# Designing a minibinder against a bL12 domain protein

The target is a protein from Pseudomonadota that contains a large ribosomal subunit protein bL12 C-terminal domain; the sequence used here may be just one domain of it.

Target sequence: MTDEVLFRVILQGYKPDKGTYYVEQDLAKLFKIEPAKAKKLLASAPCTLKDNLSEASALRYKAAVEQTGARCEIEDNRYDFSGLSIQ

The site combines strand residues, part of a helix and the loop at the end of the chain. A 90-residue minibinder meets it with two helices and the loop between them.

Starting binder sequence: SNNMSPAEKRRARLAFLVRVLKMLKRIVRLFKRDVEAGRAKLGANSVLRRAREHYAELDSELKKHPLSDETKNDIETIRQMLADIQKVLN

Structure prediction before any mutation:
């Protein structure tokens, strides 16, 4: 089996052009969760929303999240920085 | 632990930082190769940002120590590779 390049979608917070209440409501509707939980997700940004997605799925997921007025980014799983802490 | 002198702790810290620098160099080299071949477009800006963050942190910490020519060369090599990547992504 050929290794597939996988991606993750990182919630970054709110876009500046929409009220936070409306973003929380729309994100809650998208994920079928309570608005209070959506608010907690946004407050914990940056955080991973979904992992191990194909390129096409990551793009669709990002587009759906951004339509709510949330901001997110896609990361390529091939480049592993987890071992680079110097603390 | 308690058995290490301050000088031994400094040397161990330096050795650790150099190992992390070599790891970052390998990651950035792979990323540069993939970007130049057109294999790493989606999510590349996020990877570049994270690589730059790790580079800046390491550079800052390493400057607290006397550095070998090899380590100085590695720092400069990573800097150049990150610049090359930025050029391709622009």
């Amino acid at each position: 089996m050929t290794d597939e390049v996988l991606f993750r979608v990182i919630l970054q917070g709110y876009k500046p052009d929409k009220g936070t209440y409306y973003v929380e409501q729309d994100l809650a509707k998208l994920f079928k969760i309570e608005p209070a939980k959506a608010k907690k997700l946004l407050a914990s940004a940056p955080c991973t929303l979904k992992d191990n997605l194909s390129e096409a799925s990551a793009l669709r997921y990002k587009a759906a999240v951004e339509q709510t007025g949330a901001r997110c980014e896609i990361e390529d799983n091939r480049y592993d920085f987890s071992g680079l802490s110097i603390q | 632990s308690n058995n290490m002198s301050p000088a031994e702790k400094r040397r161990a810290r330096l050795a650790f930082l150099v190992r992390v620098l070599k790891m970052l160099k390998r990651i950035v080299r792979l990323f540069k190769r993939d970007v130049e071949a057109g294999r790493a477009k989606l999510g590349a800006n996020s990877v570049l940002r994270r690589a730059r963050e790790h580079y800046a942190e390491l550079d800052s910490e390493l400057k607290k120590h006397p550095l070998s020519d090899e380590t100085k060369n590695d720092i400069e090599t990573i800097r150049q590779m990150l610049a090359d990547i930025q050029k391709v992504l622009n």

Every structure and binding outcome here comes from computer prediction, not measurement.

The target's strands present residues such as Phe7, Glu73 and Glu75, its helix supplies Glu55 and Leu59, and its terminal loop runs from Arg78 to Gln87. Each candidate adds one binder mutation to the best design so far.

## Arg13→Lys

Is the Arg13→Lys candidate predicted to bind more strongly than the starting design? No, about equally. In the binder's first helix, Arg13 hydrogen-bonds to the backbone of target Ile86, and lysine does the same. Either long, positive donor seems to serve, and Arg13 stays.

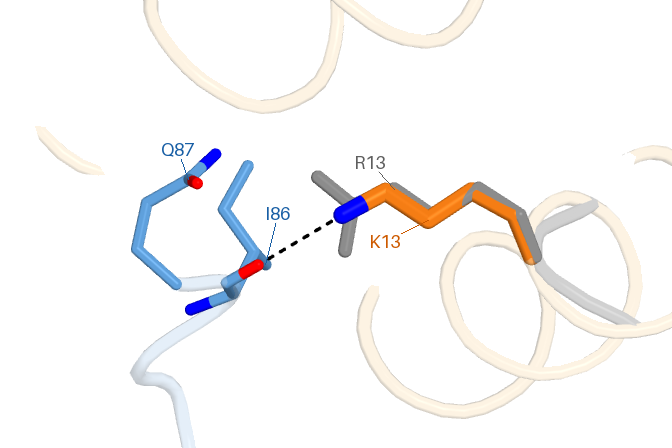
Arg13→Lys near target Ile86 and Gln87, with the old binder laid onto the new pose, the old side chain gray, the new one orange and target residues blue. Dashes in these pictures mark polar contacts in a single prediction; a bond that most other predictions lack is treated as absent in the text.

## Arg49→Tyr

Does the Arg49→Tyr candidate lose predicted affinity? No, it is preserved. Arg49, in the second helix, forms a salt bridge with target Glu73, whereas tyrosine finds no lasting partner. Binder Arg50 gains packing against target Glu75. The bridge to Glu73 looks dispensable, but with no overall gain, Arg49 remains.

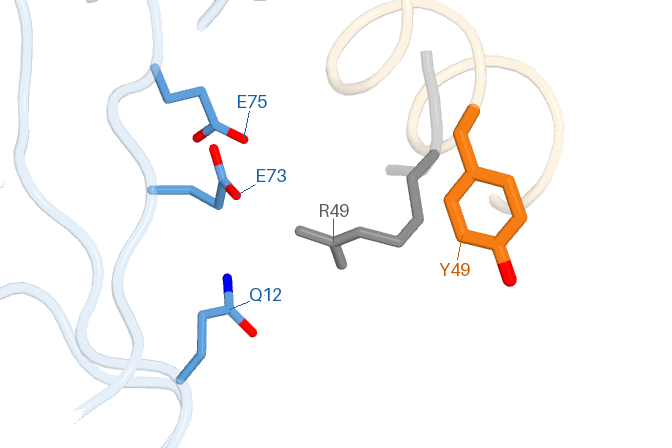
Arg49→Tyr beside target Gln12, Glu73 and Glu75.

## Arg26→Pro

Is the binder improved by Arg26→Pro? It appears so, as predicted binding strengthens. Neither residue makes steady contact with the target from this first-helix position. Elsewhere, binder Ser46 and Val47 gain packing on target Glu75 and Asp76 respectively, while binder Ile27 leaves target Leu84.

Proline tends to bend or break a helix, so it may subtly change how the binder sits, though the contacts do not establish this. Pro26 is carried forward.

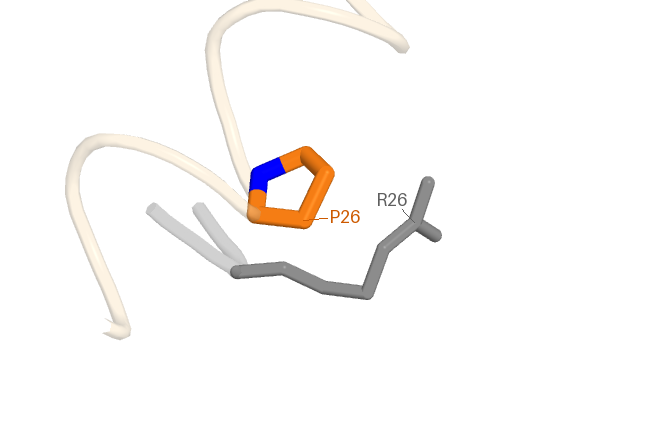
Arg26→Pro, with no target residue close enough to be drawn.

## Arg50→Tyr

Is the Arg50→Tyr candidate a stronger binder than the best design so far? No, it is predicted to be far weaker. Arg50, in the second helix, forms a salt bridge with target Glu75 and rests against target Phe81, despite the like charge of target Arg8 nearby.

Tyrosine keeps only the Phe81 contact. Binder Ser46 also lets go of Glu75, and binder Val47 of target Asp76, suggesting that the bridge steadies its neighbours. Arg50 stays.

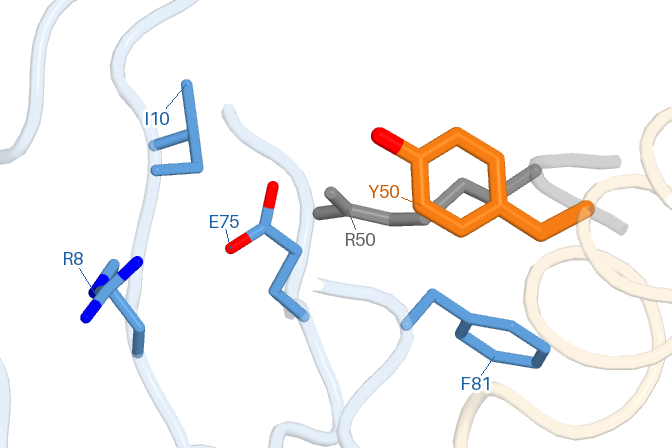
Arg50→Tyr among target Arg8, Ile10, Glu75 and Phe81.

## Ser46→Asp

Does Ser46→Asp cost affinity? Yes, a great deal in the prediction. Ser46, in the second helix, hydrogen-bonds to target Glu75 and packs against it. Aspartate only grazes target Ile74, Glu75 and Asp76, and binder Arg50 loses its salt bridge. A negative charge facing this acidic strand is probably repelled, so serine is kept.

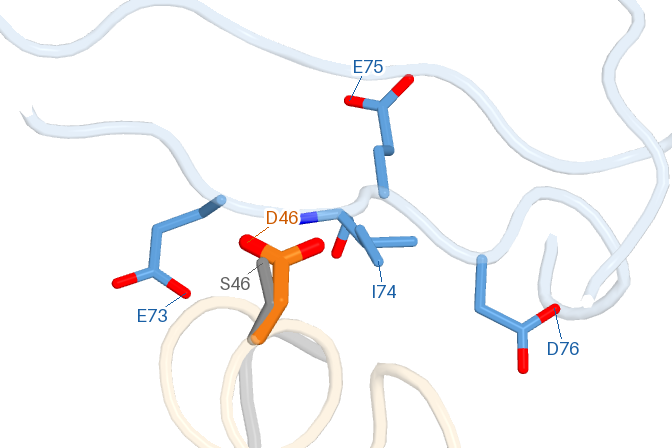
Ser46→Asp facing target Glu73, Ile74, Glu75 and Asp76.

## Ser46→Thr

Does Ser46→Thr improve the binder? It appears not; predicted binding worsens. Threonine retains a hydroxyl, but it hydrogen-bonds to the backbone of target Ile74, and serine's contacts with target Glu75 are gone. Branching close to the backbone may force a less useful orientation. Ser46 remains.

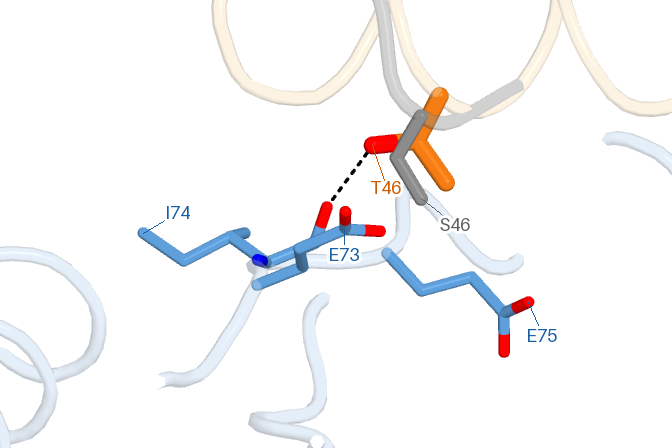
Ser46→Thr beside target Glu73, Ile74 and Glu75.

## Ser46→Leu

Is the Ser46→Leu candidate expected to bind more strongly? No, it is roughly equivalent. Leucine gives up the hydrogen bond but still packs on target Glu75 and reaches target Ile10. Nonpolar contact can apparently replace the polar bond. What serine and leucine share, and aspartate and threonine lack, is steady packing on Glu75. Serine stays in place.

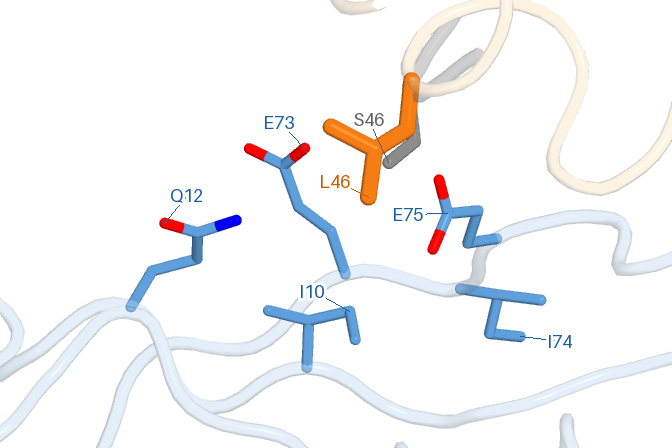
Ser46→Leu with target Ile10, Gln12, Glu73, Ile74 and Glu75.

## Arg50→Gln

Does the Arg50→Gln candidate lose affinity? Yes, the predicted loss is large. Glutamine still lies against target Phe81, but being shorter and neutral, it cannot reproduce the salt bridge to target Glu75. Binder Ser46 loses its hydrogen bond to Glu75, and binder Arg39 its backbone bond to target Arg78, while binder Ala40 gains contact with target Tyr79. Polarity alone seems insufficient, and Arg50 is retained.

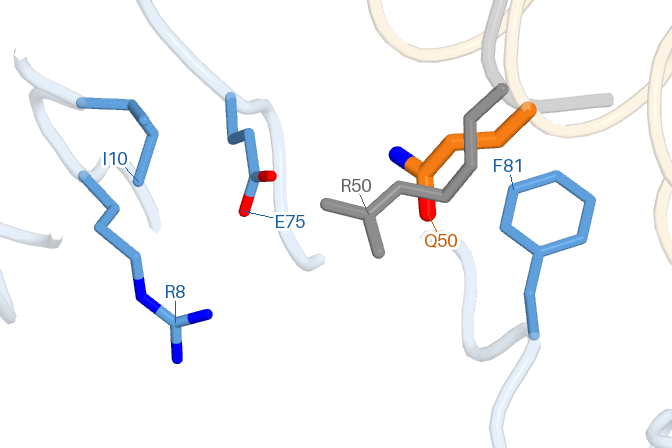
Arg50→Gln among target Arg8, Ile10, Glu75 and Phe81.

## Ala15→Arg

Is the design improved by Ala15→Arg? It appears not; predicted binding hardly changes. This first-helix position has no steady target contact with either side chain, so the added charge has no partner across the interface. Ala15 stays.

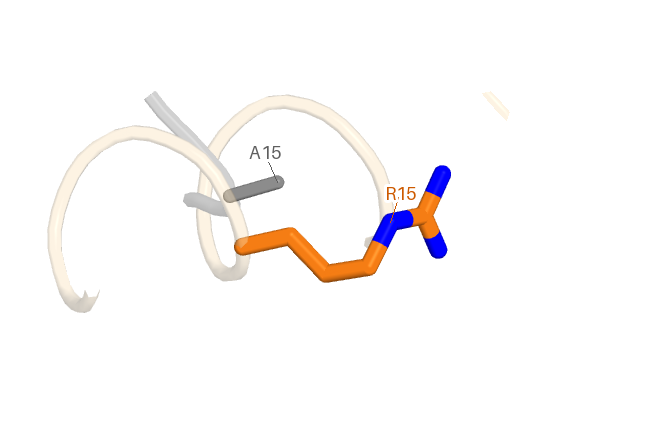
Ala15→Arg, with no target residue near enough to show.

## Leu58→Lys

Does Leu58→Lys make a stronger binder? No, a weaker one in the model. From the second helix, Leu58 packs on target Ile86. Lysine touches both Ile86 and target Leu84 and hydrogen-bonds to the Leu84 backbone. Farther away, binder Leu42 loses target Ile74 and binder Ala40 gains target Tyr79. Placing a charge among nonpolar side chains probably costs more than the new bond repays. Leu58 is kept.

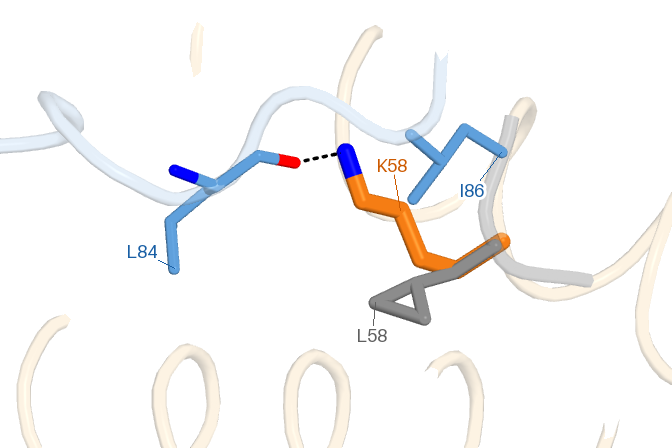
Leu58→Lys next to target Leu84 and Ile86.

## Met23→Arg

Is affinity lost with Met23→Arg? Yes, predicted affinity falls. Met23, in the first helix, rests on target Leu84. Arginine keeps that contact, adds packing on target Gly83 and hydrogen-bonds to its backbone. The extra contacts do not explain the decline; the likely cost is partly shielding a charged group from water beside Leu84. The mutation is dropped.

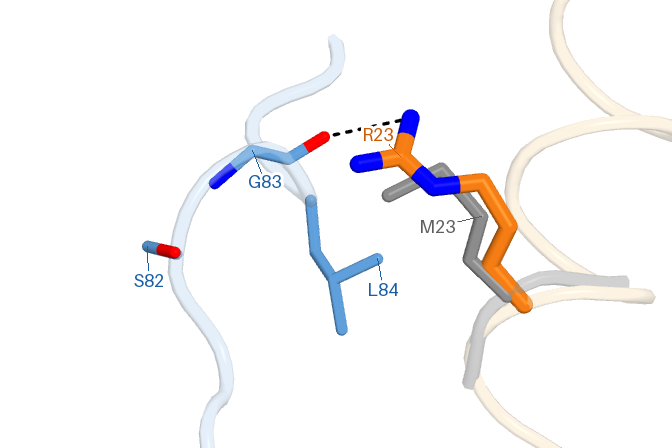
Met23→Arg alongside target Ser82, Gly83 and Leu84.

## Leu17→Ile

Does Leu17→Ile improve the design? It appears not; computed binding is about the same. Leu17, in the first helix, touches target Ile86, and isoleucine no longer does so consistently. Binder Phe16, Val20 and Leu58 still cover Ile86, which may be why the loss is tolerated. Leu17 remains.

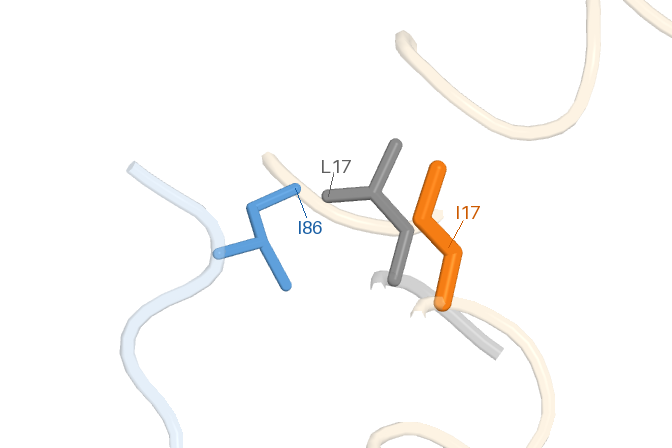
Leu17→Ile near target Ile86.

## Met23→Leu

Is the Met23→Leu candidate a stronger binder than the best design so far? Yes, it is predicted to be stronger. Both side chains pack on target Leu84, so a change of partners cannot be the reason. Leucine is less flexible than methionine and, unlike arginine, uncharged, so it may fit this nonpolar spot at lower cost. Leu23 joins Pro26 in the best design so far.

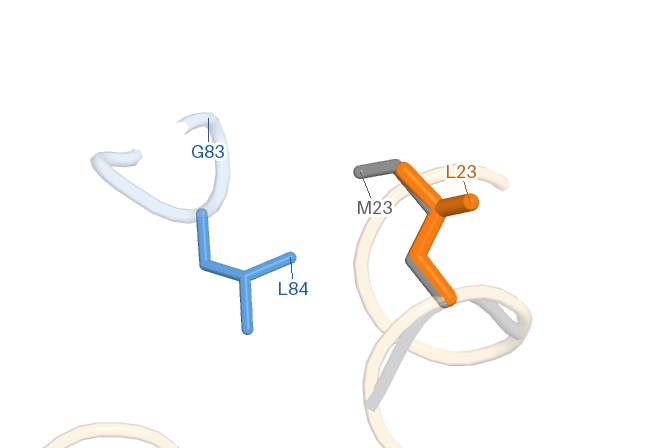
Met23→Leu beside target Gly83 and Leu84.

## Arg50→Phe

Does the Arg50→Phe candidate lose affinity? Yes, predicted affinity drops sharply. The modelled complex is too uncertain for its contacts to be read. Phenylalanine cannot form arginine's salt bridge with target Glu75, a limitation it shares with tyrosine and glutamine and the simplest explanation for all three results. Arg50 stays.

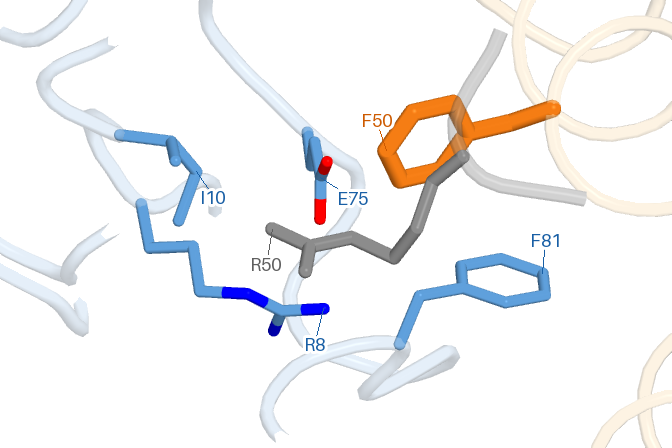
Arg50→Phe with target Arg8, Ile10, Glu75 and Phe81.

## Phe31→Val

Is the binder improved by Phe31→Val? It appears not; predicted binding is much worse. Phe31, in the first helix, packs against target Tyr79. Valine still touches that ring, but binder Asp34 stops packing on it, and binder Leu24 loses target Phe81 and Leu84. A salt bridge gained between Asp34 and target Arg78 does not compensate. The large aromatic side chain probably helps seat the helix along the target's loop, and it is kept.

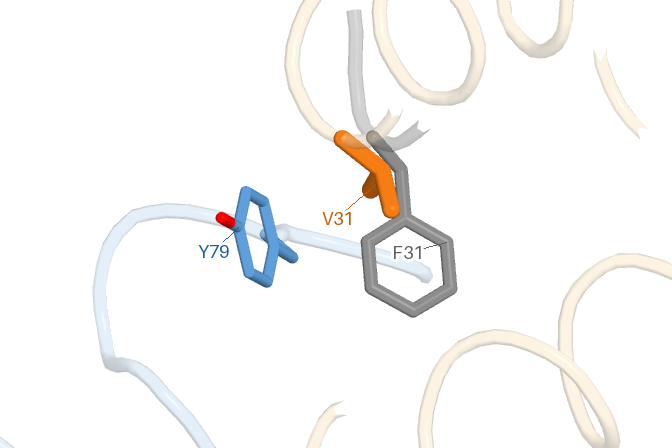
Phe31→Val against target Tyr79.

## Leu42→Val

Is the Leu42→Val candidate expected to bind more tightly? No, far more weakly. From the binder's connecting loop, Leu42 nestles among target Phe7, Glu55, Leu59 and Ile74. The shorter valine no longer reaches Leu59.

Binder Gly43 also loses its backbone hydrogen bond with target Asp76, binder Val47 its packing there, and binder Arg49 its bridge to target Glu73, although binder Ala40 gains contact with target Tyr79. Filling this pocket seems to anchor the loop and the helix that follows. Leu42 remains.

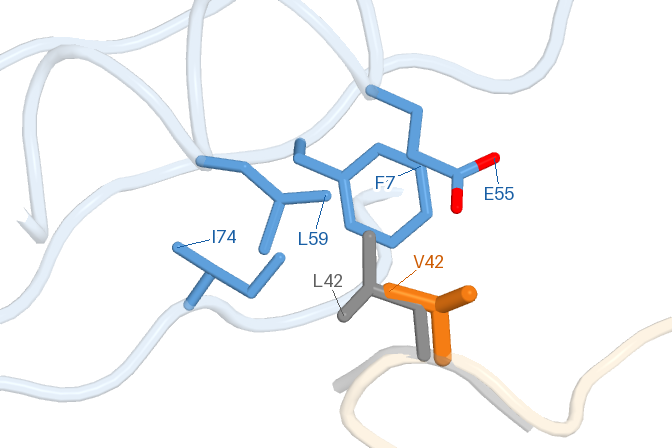
Leu42→Val among target Phe7, Glu55, Leu59 and Ile74.

## Leu30→Lys

Does the Leu30→Lys candidate lose affinity? No, it gains predicted affinity. Leu30, in the first helix, packs on target Tyr79, and so does lysine, while binder Ile27 loses its contact with that ring. No new bond accounts for the gain. Lysine's carbon chain may supply the packing while its charged tip stays in water. Lys30 is carried forward.

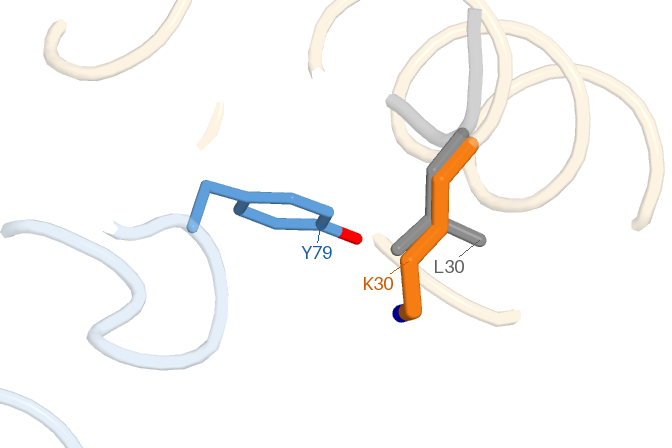
Leu30→Lys beside target Tyr79.

## Ala51→Val

Does Ala51→Val improve the binder? It appears not; predicted binding becomes far worse. Ala51, in the second helix, sits against target Phe81, as does valine. However, binder Leu23, Leu24 and Leu58 lose their respective contacts with target Leu84, Phe81 and Ile86, while binder Ile27 regains Leu84. The added bulk probably pushes the target's loop out of its seat. Ala51 stays.

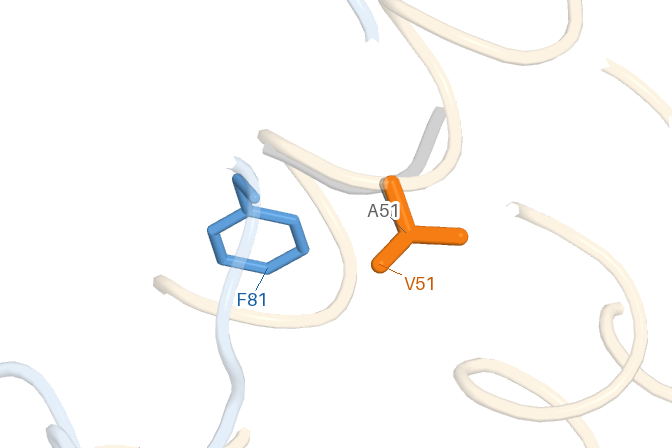
Ala51→Val against target Phe81.

## What the target wants from a binder

The best design overall carries Met23→Leu, Arg26→Pro and Leu30→Lys. It is predicted to bind far better than the starting design, with a confidently modelled interface.

Final binder sequence: SNNMSPAEKRRARLAFLVRVLKLLKPIVRKFKRDVEAGRAKLGANSVLRRAREHYAELDSELKKHPLSDETKNDIETIRQMLADIQKVLN

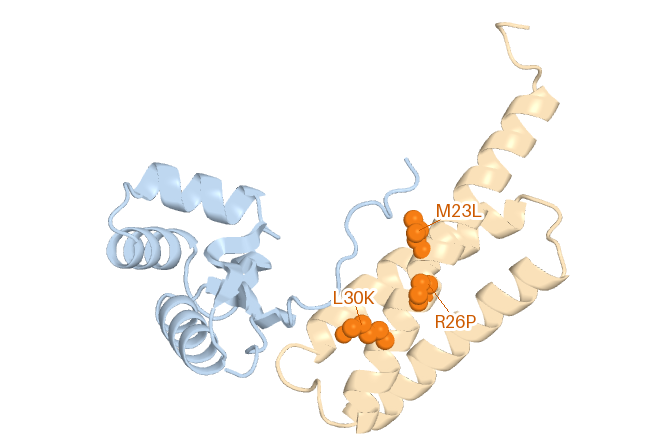
The whole final complex, with the target pale blue, the binder pale orange and side chains that differ from the start as orange spheres.

The predictions favor a binder that holds the target's acidic strand while cradling its terminal loop. At the strand, they favor arginine at binder position 50 to pair with target Glu75, and serine or leucine at 46 to pack against it. Nearby, leucine at 42 fills the pocket reaching to target Leu59.

Along the loop, they favor a large aromatic at binder position 31 against target Tyr79, a small alanine at 51 against target Phe81, and leucines at 23 and 58 against target Leu84 and Ile86. Lysine at 30 and proline at 26 help for less certain reasons, while positions 13, 15, 17 and 49 tolerate the substitutions tried.

The predictions disfavor removing the charge at binder position 50, placing aspartate or threonine at 46, shrinking 31 or 42, and enlarging 51. They also disfavor positive charges at 23 and 58, even when these bring a new hydrogen bond.